The binder covered a patch of a single-stranded DNA-binding protein from Phytoactinopolyspora, made up of a largely nonpolar helix, a neighbouring strand and a few charged side chains along the edges. Nothing here was measured: every structure and every effect on binding is a prediction.

Target sequence, possibly one domain of the protein: MGVPSERLEHRNEIRLVGRIAAEPKARVLPSGDELVSVRLVVERPPDATARSRRASVDTMTCVGWTPMARYWLQMVEKDDVVEVTGSLRRRFWRSAEGPRNRYEVEVTRATLLTGEANQDSPGTDADVVPLKGGGGVSGV

Starting minibinder, 79 residues: DLEDRIIYYLQNEDQEGLIQLFREYIRRNASNAREARQEFRLYFNRAMTRLESTLPESVQLAFMRFFIRFEREEFARLQ

Modelled complex:
Amino acid sequence: MGVPSERLEHRNEIRLVGRIAAEPKARVLPSGDELVSVRLVVERPPDATARSRRASVDTMTCVGWTPMARYWLQMVEKDDVVEVTGSLRRRFWRSAEGPRNRYEVEVTRATLLTGEANQDSPGTDADVVPLKGGGGVSGV
Amino acid sequence: DLEDRIIYYLQNEDQEGLIQLFREYIRRNASNAREARQEFRLYFNRAMTRLESTLPESVQLAFMRFFIRFEREEFARLQ
């Protein structure tokens, strides 16, 4: 369903370029819903007034819920540089310490820009997961 | 042109055509197996990005499934 731009002047668009911190994690919820998540590390621009050597990065959780978003995220690897587009979503939940919330990026697309940045010789015995067709993604 | 050929093979469910297309691309653009895998990943991403607005979602998903299979099978010999 299309929404006329005059009625919906709201906008929620995210575009980030960053490095994948770890392998994508796929989960199947008790409801049967599937998701894939990654952590994206984004460097802040140099600050001309900053005199600190402290790390200037932001780490964002990016989640793919649709089949397309899940495939985009499953194709990336640790240390890839990717461009993520999507929307900013606020999740709420309760913990033992009380109510909590977190902003996450709900992914539309994750495009690989580079794949081997900052790698010397990796030991490549990472498991090759056979593709068996459909079915839920287990783990994480 | 390569994008038209990708579309043709996807619409006709011609997996062998897709395989040969990407093998030829890799052969022309990479000199070793590690480089070939990276060139494949980069080219696939570029093709998906350009074709996303052109193809129905079901065909896009088929292309994504092709990627996973091709990467696993074609580069399994790097072990």

The binder met this surface with its third and fourth helices. Helix 4 lay along the target helix bearing Pro67, Met68, Tyr71, Trp72 and Met75. Helix 3 also touched the target's Trp72 and Met75, and reached its strand residues Arg109, Thr111 and Leu112 and its acidic Glu77 and Asp80. Each variant carried one binder mutation and was compared with the parent sequence, the best design up to that point.

Mutating arginine 72 to tyrosine was expected to leave binding about as it was. Neither side chain at this helix 4 position kept a steady contact with the target, which probably explains why trading a charge for a ring mattered little. The parent sequence was kept.

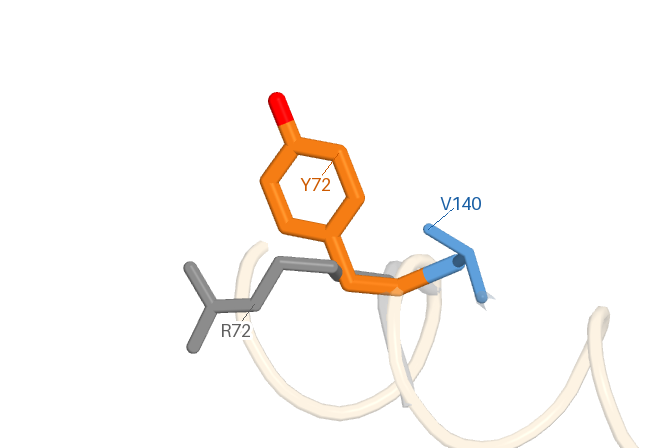
Arginine 72 to tyrosine near the target's Val140, with the old side chain gray, the new one orange and target residues blue. Throughout, dashed lines are the polar contacts of just the one model drawn; only those that persist from model to model count as bonds in the text.

The short version for arginine 41 to phenylalanine: likely much worse binding. From helix 3, Arg41 had formed salt bridges with the target's Glu77 and Asp80, hydrogen-bonded to the backbone of Met75 and rested against Leu112. A phenyl ring can supply neither the charge nor the hydrogen bond, and the variant could not be placed reliably on the target.

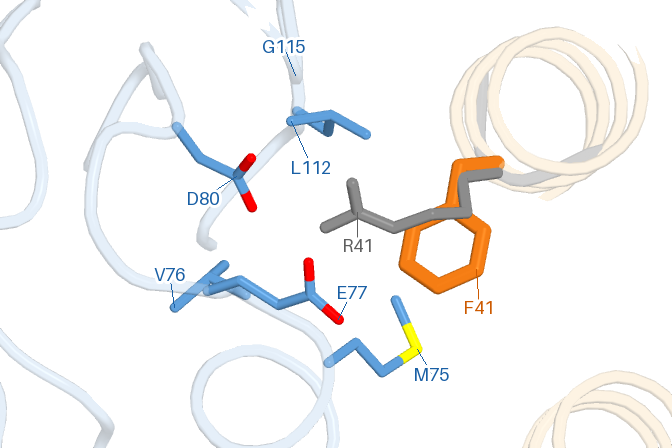
Arginine 41 to phenylalanine, overlaid on the parent's pose, with the target's Met75, Glu77, Asp80 and Leu112.

When isoleucine 68 to leucine was introduced, the predicted complex was tighter. On helix 4, Ile68 had touched only the target's Tyr71, whereas Leu68 reached Gln74 as well, with some repositioning of the binder. Leucine branches farther from the backbone and suits a helix better, and either property may have helped. This variant became the parent sequence.

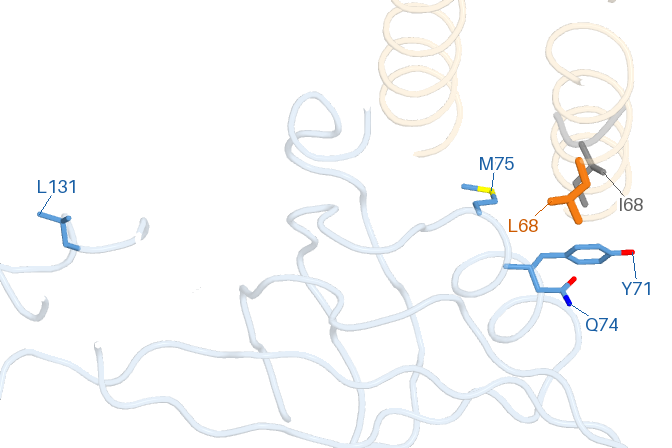
Isoleucine 68 to leucine beside the target's Tyr71, Gln74 and Met75.

With leucine 42 changed to alanine, the modelled interface became much weaker. Leu42, on helix 3, had lain against the target's Leu112, while Ala42 made no lasting contact. A methyl group was presumably too short to cover that nonpolar partner.

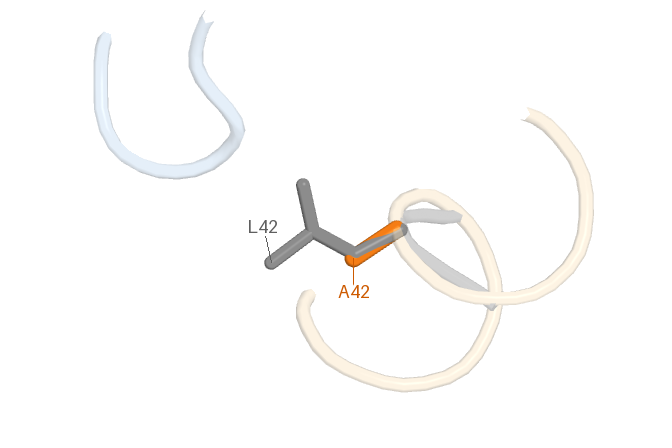
Leucine 42 to alanine, with no target residue near enough to be drawn.

Changing phenylalanine 67 to leucine was expected to weaken binding sharply. The ring on helix 4 had sat against the target's Met75, which leucine only grazed. The binder moved, bringing its Asn45 and Leu68 onto Met75 and letting Asn45 hydrogen-bond to the target's Ala110 backbone. These gains did not compensate, so the ring may have been supporting the binder's own helix packing too.

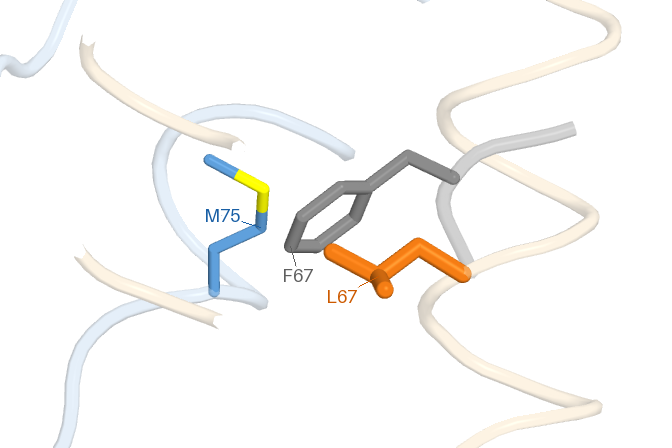
Phenylalanine 67 to leucine next to the target's Met75.

For methionine 48 to tyrosine, the short version was likely much worse binding. Met48 had extended from helix 3 onto the target's Trp72, and the variant yielded no dependable binding arrangement. Methionine can bend to fit an indole face, whereas a rigid, bulkier phenol probably could not be accommodated.

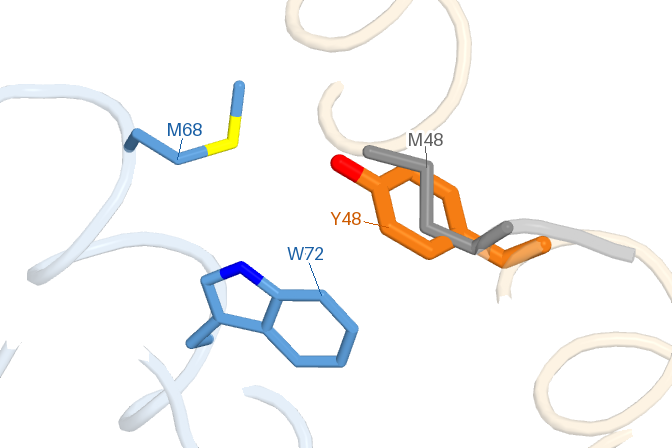
Methionine 48 to tyrosine with the target's Met68 and Trp72.

Once phenylalanine 44 to leucine was introduced, the computed complex was about as tight as before. Leucine kept little of the contact that this helix 3 ring had made with the target's Met75. However, the binder's Leu42 picked up Thr114, and its Asn45 gained Thr111 and a hydrogen bond to the Ala110 backbone, perhaps offsetting the loss. The parent sequence retained Phe44.

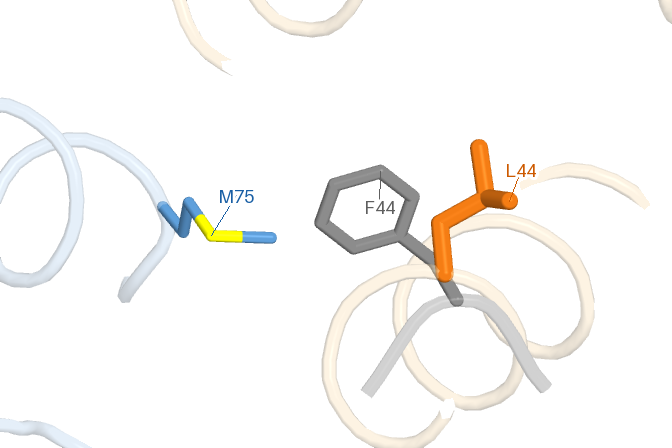
Phenylalanine 44 to leucine beside the target's Met75.

Under the mutation of leucine 42 to valine, the predicted interface became weaker. Val42 lost the target's Leu112 and merely brushed Thr114. The penalty was smaller than with alanine, consistent with a position that needs nonpolar reach and gets only part of it from valine.

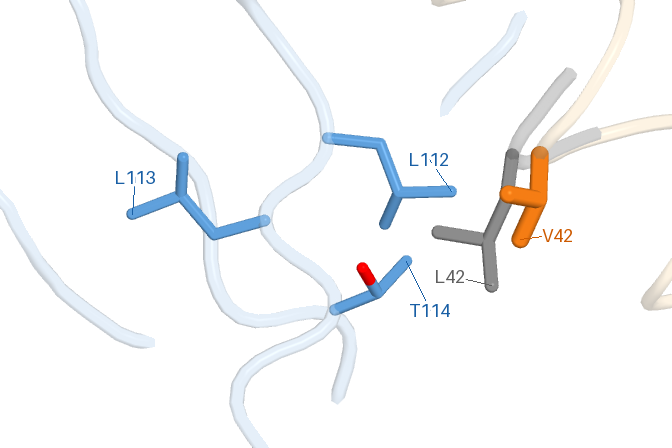
Leucine 42 to valine with the target's Leu112, Leu113 and Thr114.

Replacing phenylalanine 44 with tyrosine was expected to weaken binding greatly. Both rings lay against the target's Met75, so the contacts did not explain the drop. Since leucine had been tolerated, the added hydroxyl may have been too bulky or too polar for this spot.

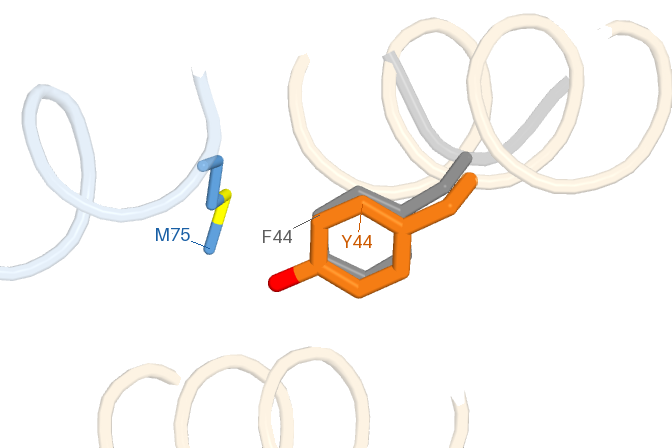
Phenylalanine 44 to tyrosine against the target's Met75.

In short, glutamate 57 to lysine meant likely worse binding. Glu57, on helix 4, had leaned on the target's Met68, and lysine hardly reached it, although the binder's Asn45 gained contact with Thr111. No salt bridge to the target was involved, so poorer packing or a changed charge balance within the binder may have been responsible.

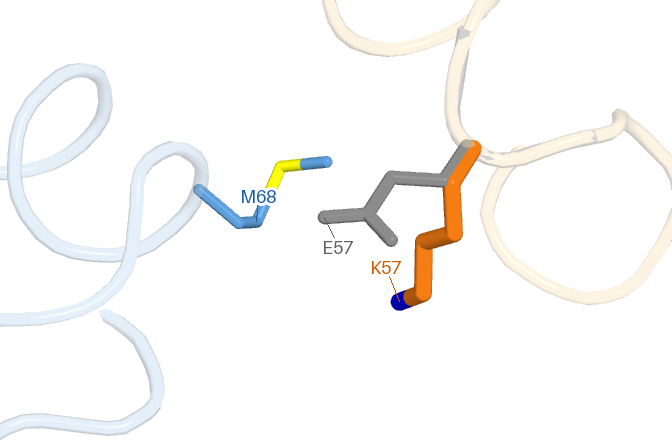
Glutamate 57 to lysine near the target's Met68.

When arginine 41 to isoleucine was introduced, the predicted complex was far weaker. In the parent sequence, Arg41 paired with the target's Asp80, hydrogen-bonded to the Met75 backbone and lay against Glu77 and Leu112. With isoleucine, as with phenylalanine, no trustworthy placement emerged, suggesting that nonpolar bulk could not stand in for those polar links.

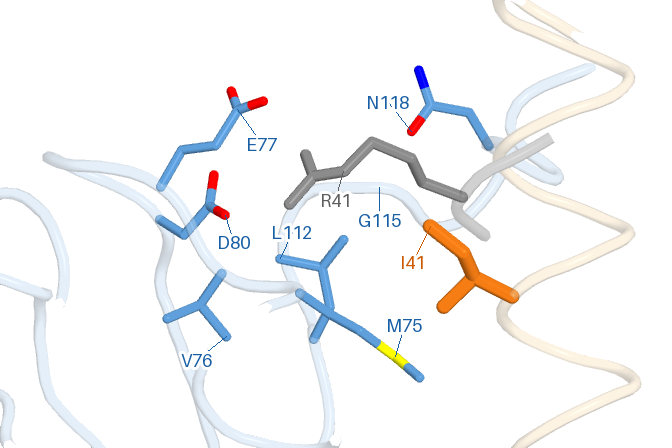
Arginine 41 to isoleucine among target residues including Met75, Glu77, Asp80 and Leu112.

With methionine 64 mutated to tyrosine, the modelled interface became much weaker. Met64, on helix 4, had nestled among the target's Met68, Tyr71, Trp72 and Met75. Tyrosine kept these partners and added a hydrogen bond to Trp72, and the binder's Gln38 gained one to Glu77. However, the binder's Arg37 lost its salt bridge to Glu77, and Arg41 lost its bonds to Asp80 and the Met75 backbone. The larger ring seemed to have levered helix 3 away from its polar anchors.

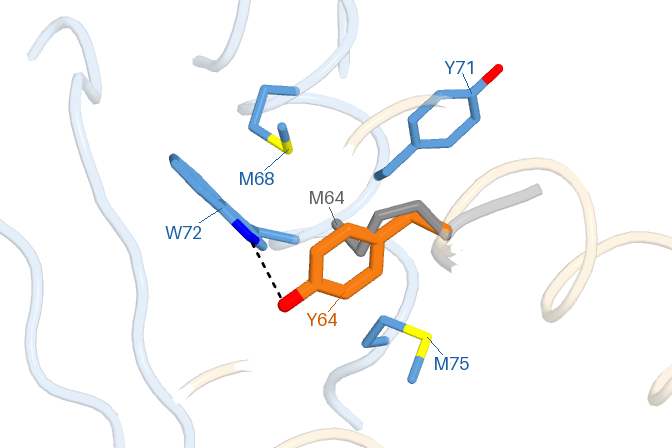
Methionine 64 to tyrosine amid the target's Met68, Tyr71, Trp72 and Met75.

Switching glutamate 52 to lysine was expected to weaken binding severely. Glu52, on helix 3, had formed a salt bridge with the target's Arg109, and lysine put a positive charge beside that arginine instead. Repulsion was the probable cause, and the binder's Leu42 also slid from the target's Leu112 to Thr114.

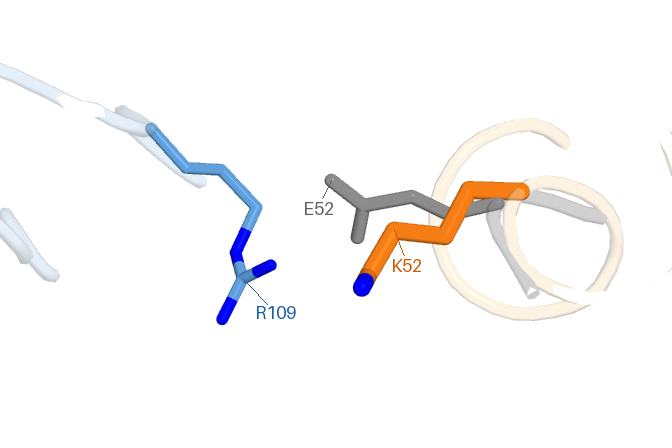
Glutamate 52 to lysine facing the target's Arg109.

The short version for arginine 37 to asparagine: likely much worse binding. Arg37, on helix 3, had made a salt bridge with the target's Glu77, which the short, neutral asparagine scarcely touched. This acidic edge appeared to call for a long, positive side chain.

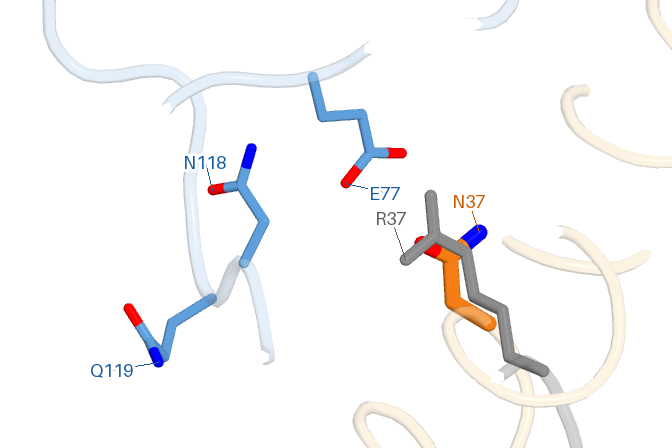
Arginine 37 to asparagine with the target's Glu77, Asn118 and Gln119.

After glutamine 60 to histidine was introduced, the computed complex was weaker. Both side chains rested on the target's Met68 from helix 4, and although the binder shifted, the contacts offered no clear reason for the decline.

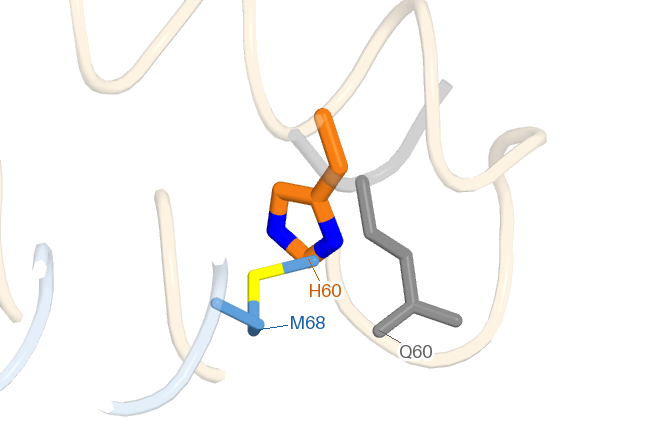
Glutamine 60 to histidine beside the target's Met68.

Under the change of phenylalanine 67 to histidine, the predicted interface became far weaker. His67 still touched the target's Met75 and added packing and a hydrogen bond with Tyr71, but the binder adopted a different orientation. Together with the leucine result, this suggested that the original arrangement relied on a large nonpolar ring here.

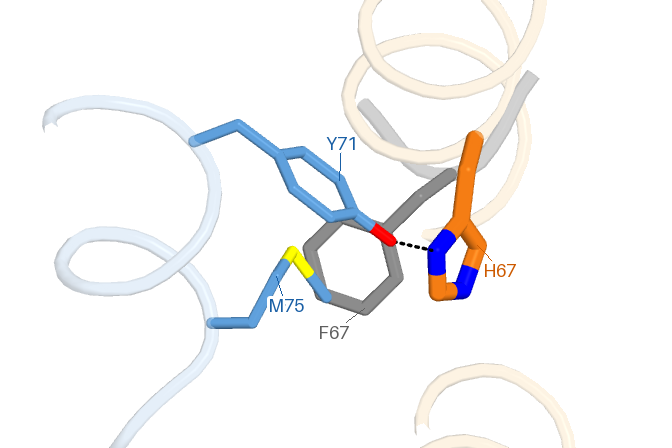
Phenylalanine 67 to histidine with the target's Tyr71 and Met75.

Mutating arginine 41 to valine was expected to weaken binding markedly. Val41 kept only the contact with the target's Leu112, giving up Glu77, Asp80 and the Met75 backbone. The binder's Arg37 took over the salt bridge to Asp80, but its Asn45 came off Leu112. Like the other nonpolar replacements, valine pointed to the importance of arginine's charged, hydrogen-bonding tip.

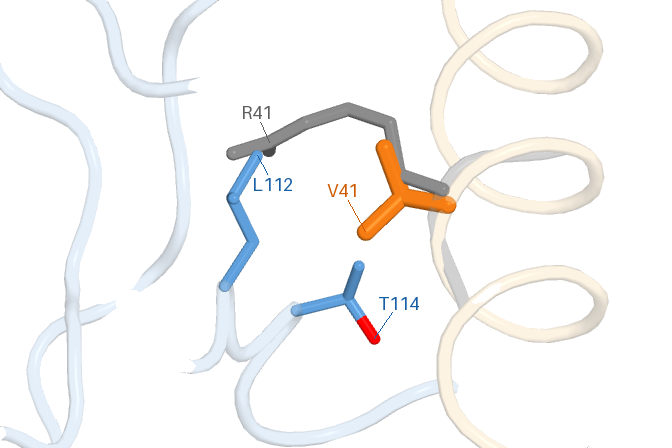
Arginine 41 to valine near the target's Leu112 and Thr114.

For threonine 49 to valine, the short version was likely much better binding. Thr49, on helix 3, had hydrogen-bonded to the target's Arg109. Valine, similar in shape but with a methyl in place of the hydroxyl, packed against Trp72, Arg109 and Thr111. As the binder resettled, its Asn45 gained Met75, Thr111 and a hydrogen bond to the Ala110 backbone, while its Phe67 left Met75 and its Glu71 moved away from the like-charged Glu77. Nonpolar packing apparently suited this site better than the hydrogen bond had, and the mutation was carried forward.

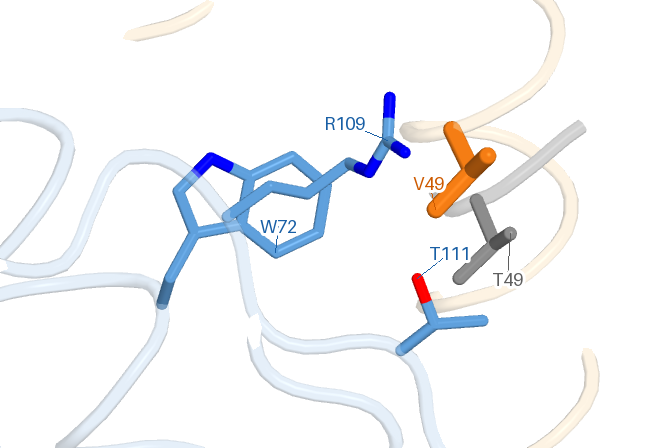
Threonine 49 to valine with the target's Trp72, Arg109 and Thr111.

The best design combined isoleucine 68 to leucine with threonine 49 to valine. It was predicted to bind far better than the starting binder, with a confidently modelled interface.

Final sequence: DLEDRIIYYLQNEDQEGLIQLFREYIRRNASNAREARQEFRLYFNRAMVRLESTLPESVQLAFMRFFLRFEREEFARLQ

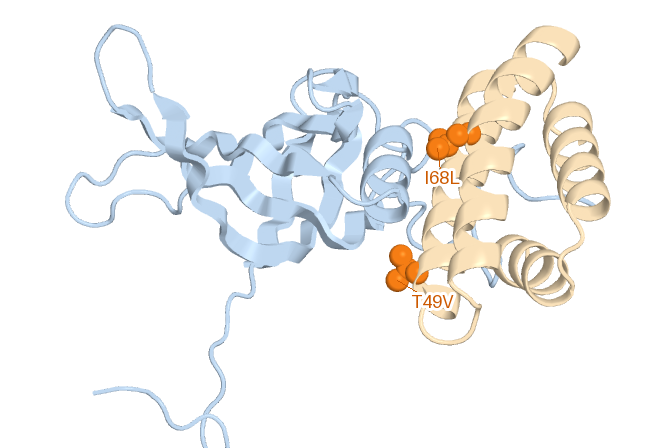
The final complex, with the target pale blue, the binder pale orange and the mutated side chains as orange spheres.

Overall, the predictions favored a nonpolar centre held between matched charges. On helix 3, they favored arginines at binder positions 37 and 41 facing the target's Glu77 and Asp80, and glutamate at 52 facing Arg109. Between these, leucine at 42 covered the target's Leu112, valine at 49 fitted against Trp72 and Thr111, and Asn45, never itself varied, bonded to the strand's backbone. Over the target helix, they favored flexible methionines at binder positions 48 and 64, leucine at 68, and phenylalanine or leucine at 44. Phe67 was preferred to both replacements tried, although it no longer touched the target in the final model, and Glu57 and Gln60 were also best left alone.

The predictions argued against tyrosine at binder positions 44, 48 or 64, shorter side chains at 42, loss of either arginine anchor, and a positive charge opposite the target's Arg109. New hydrogen bonds did not make up for disturbing the rest of the interface, and the modelled gains came from nonpolar side chains of about the same size as those they replaced.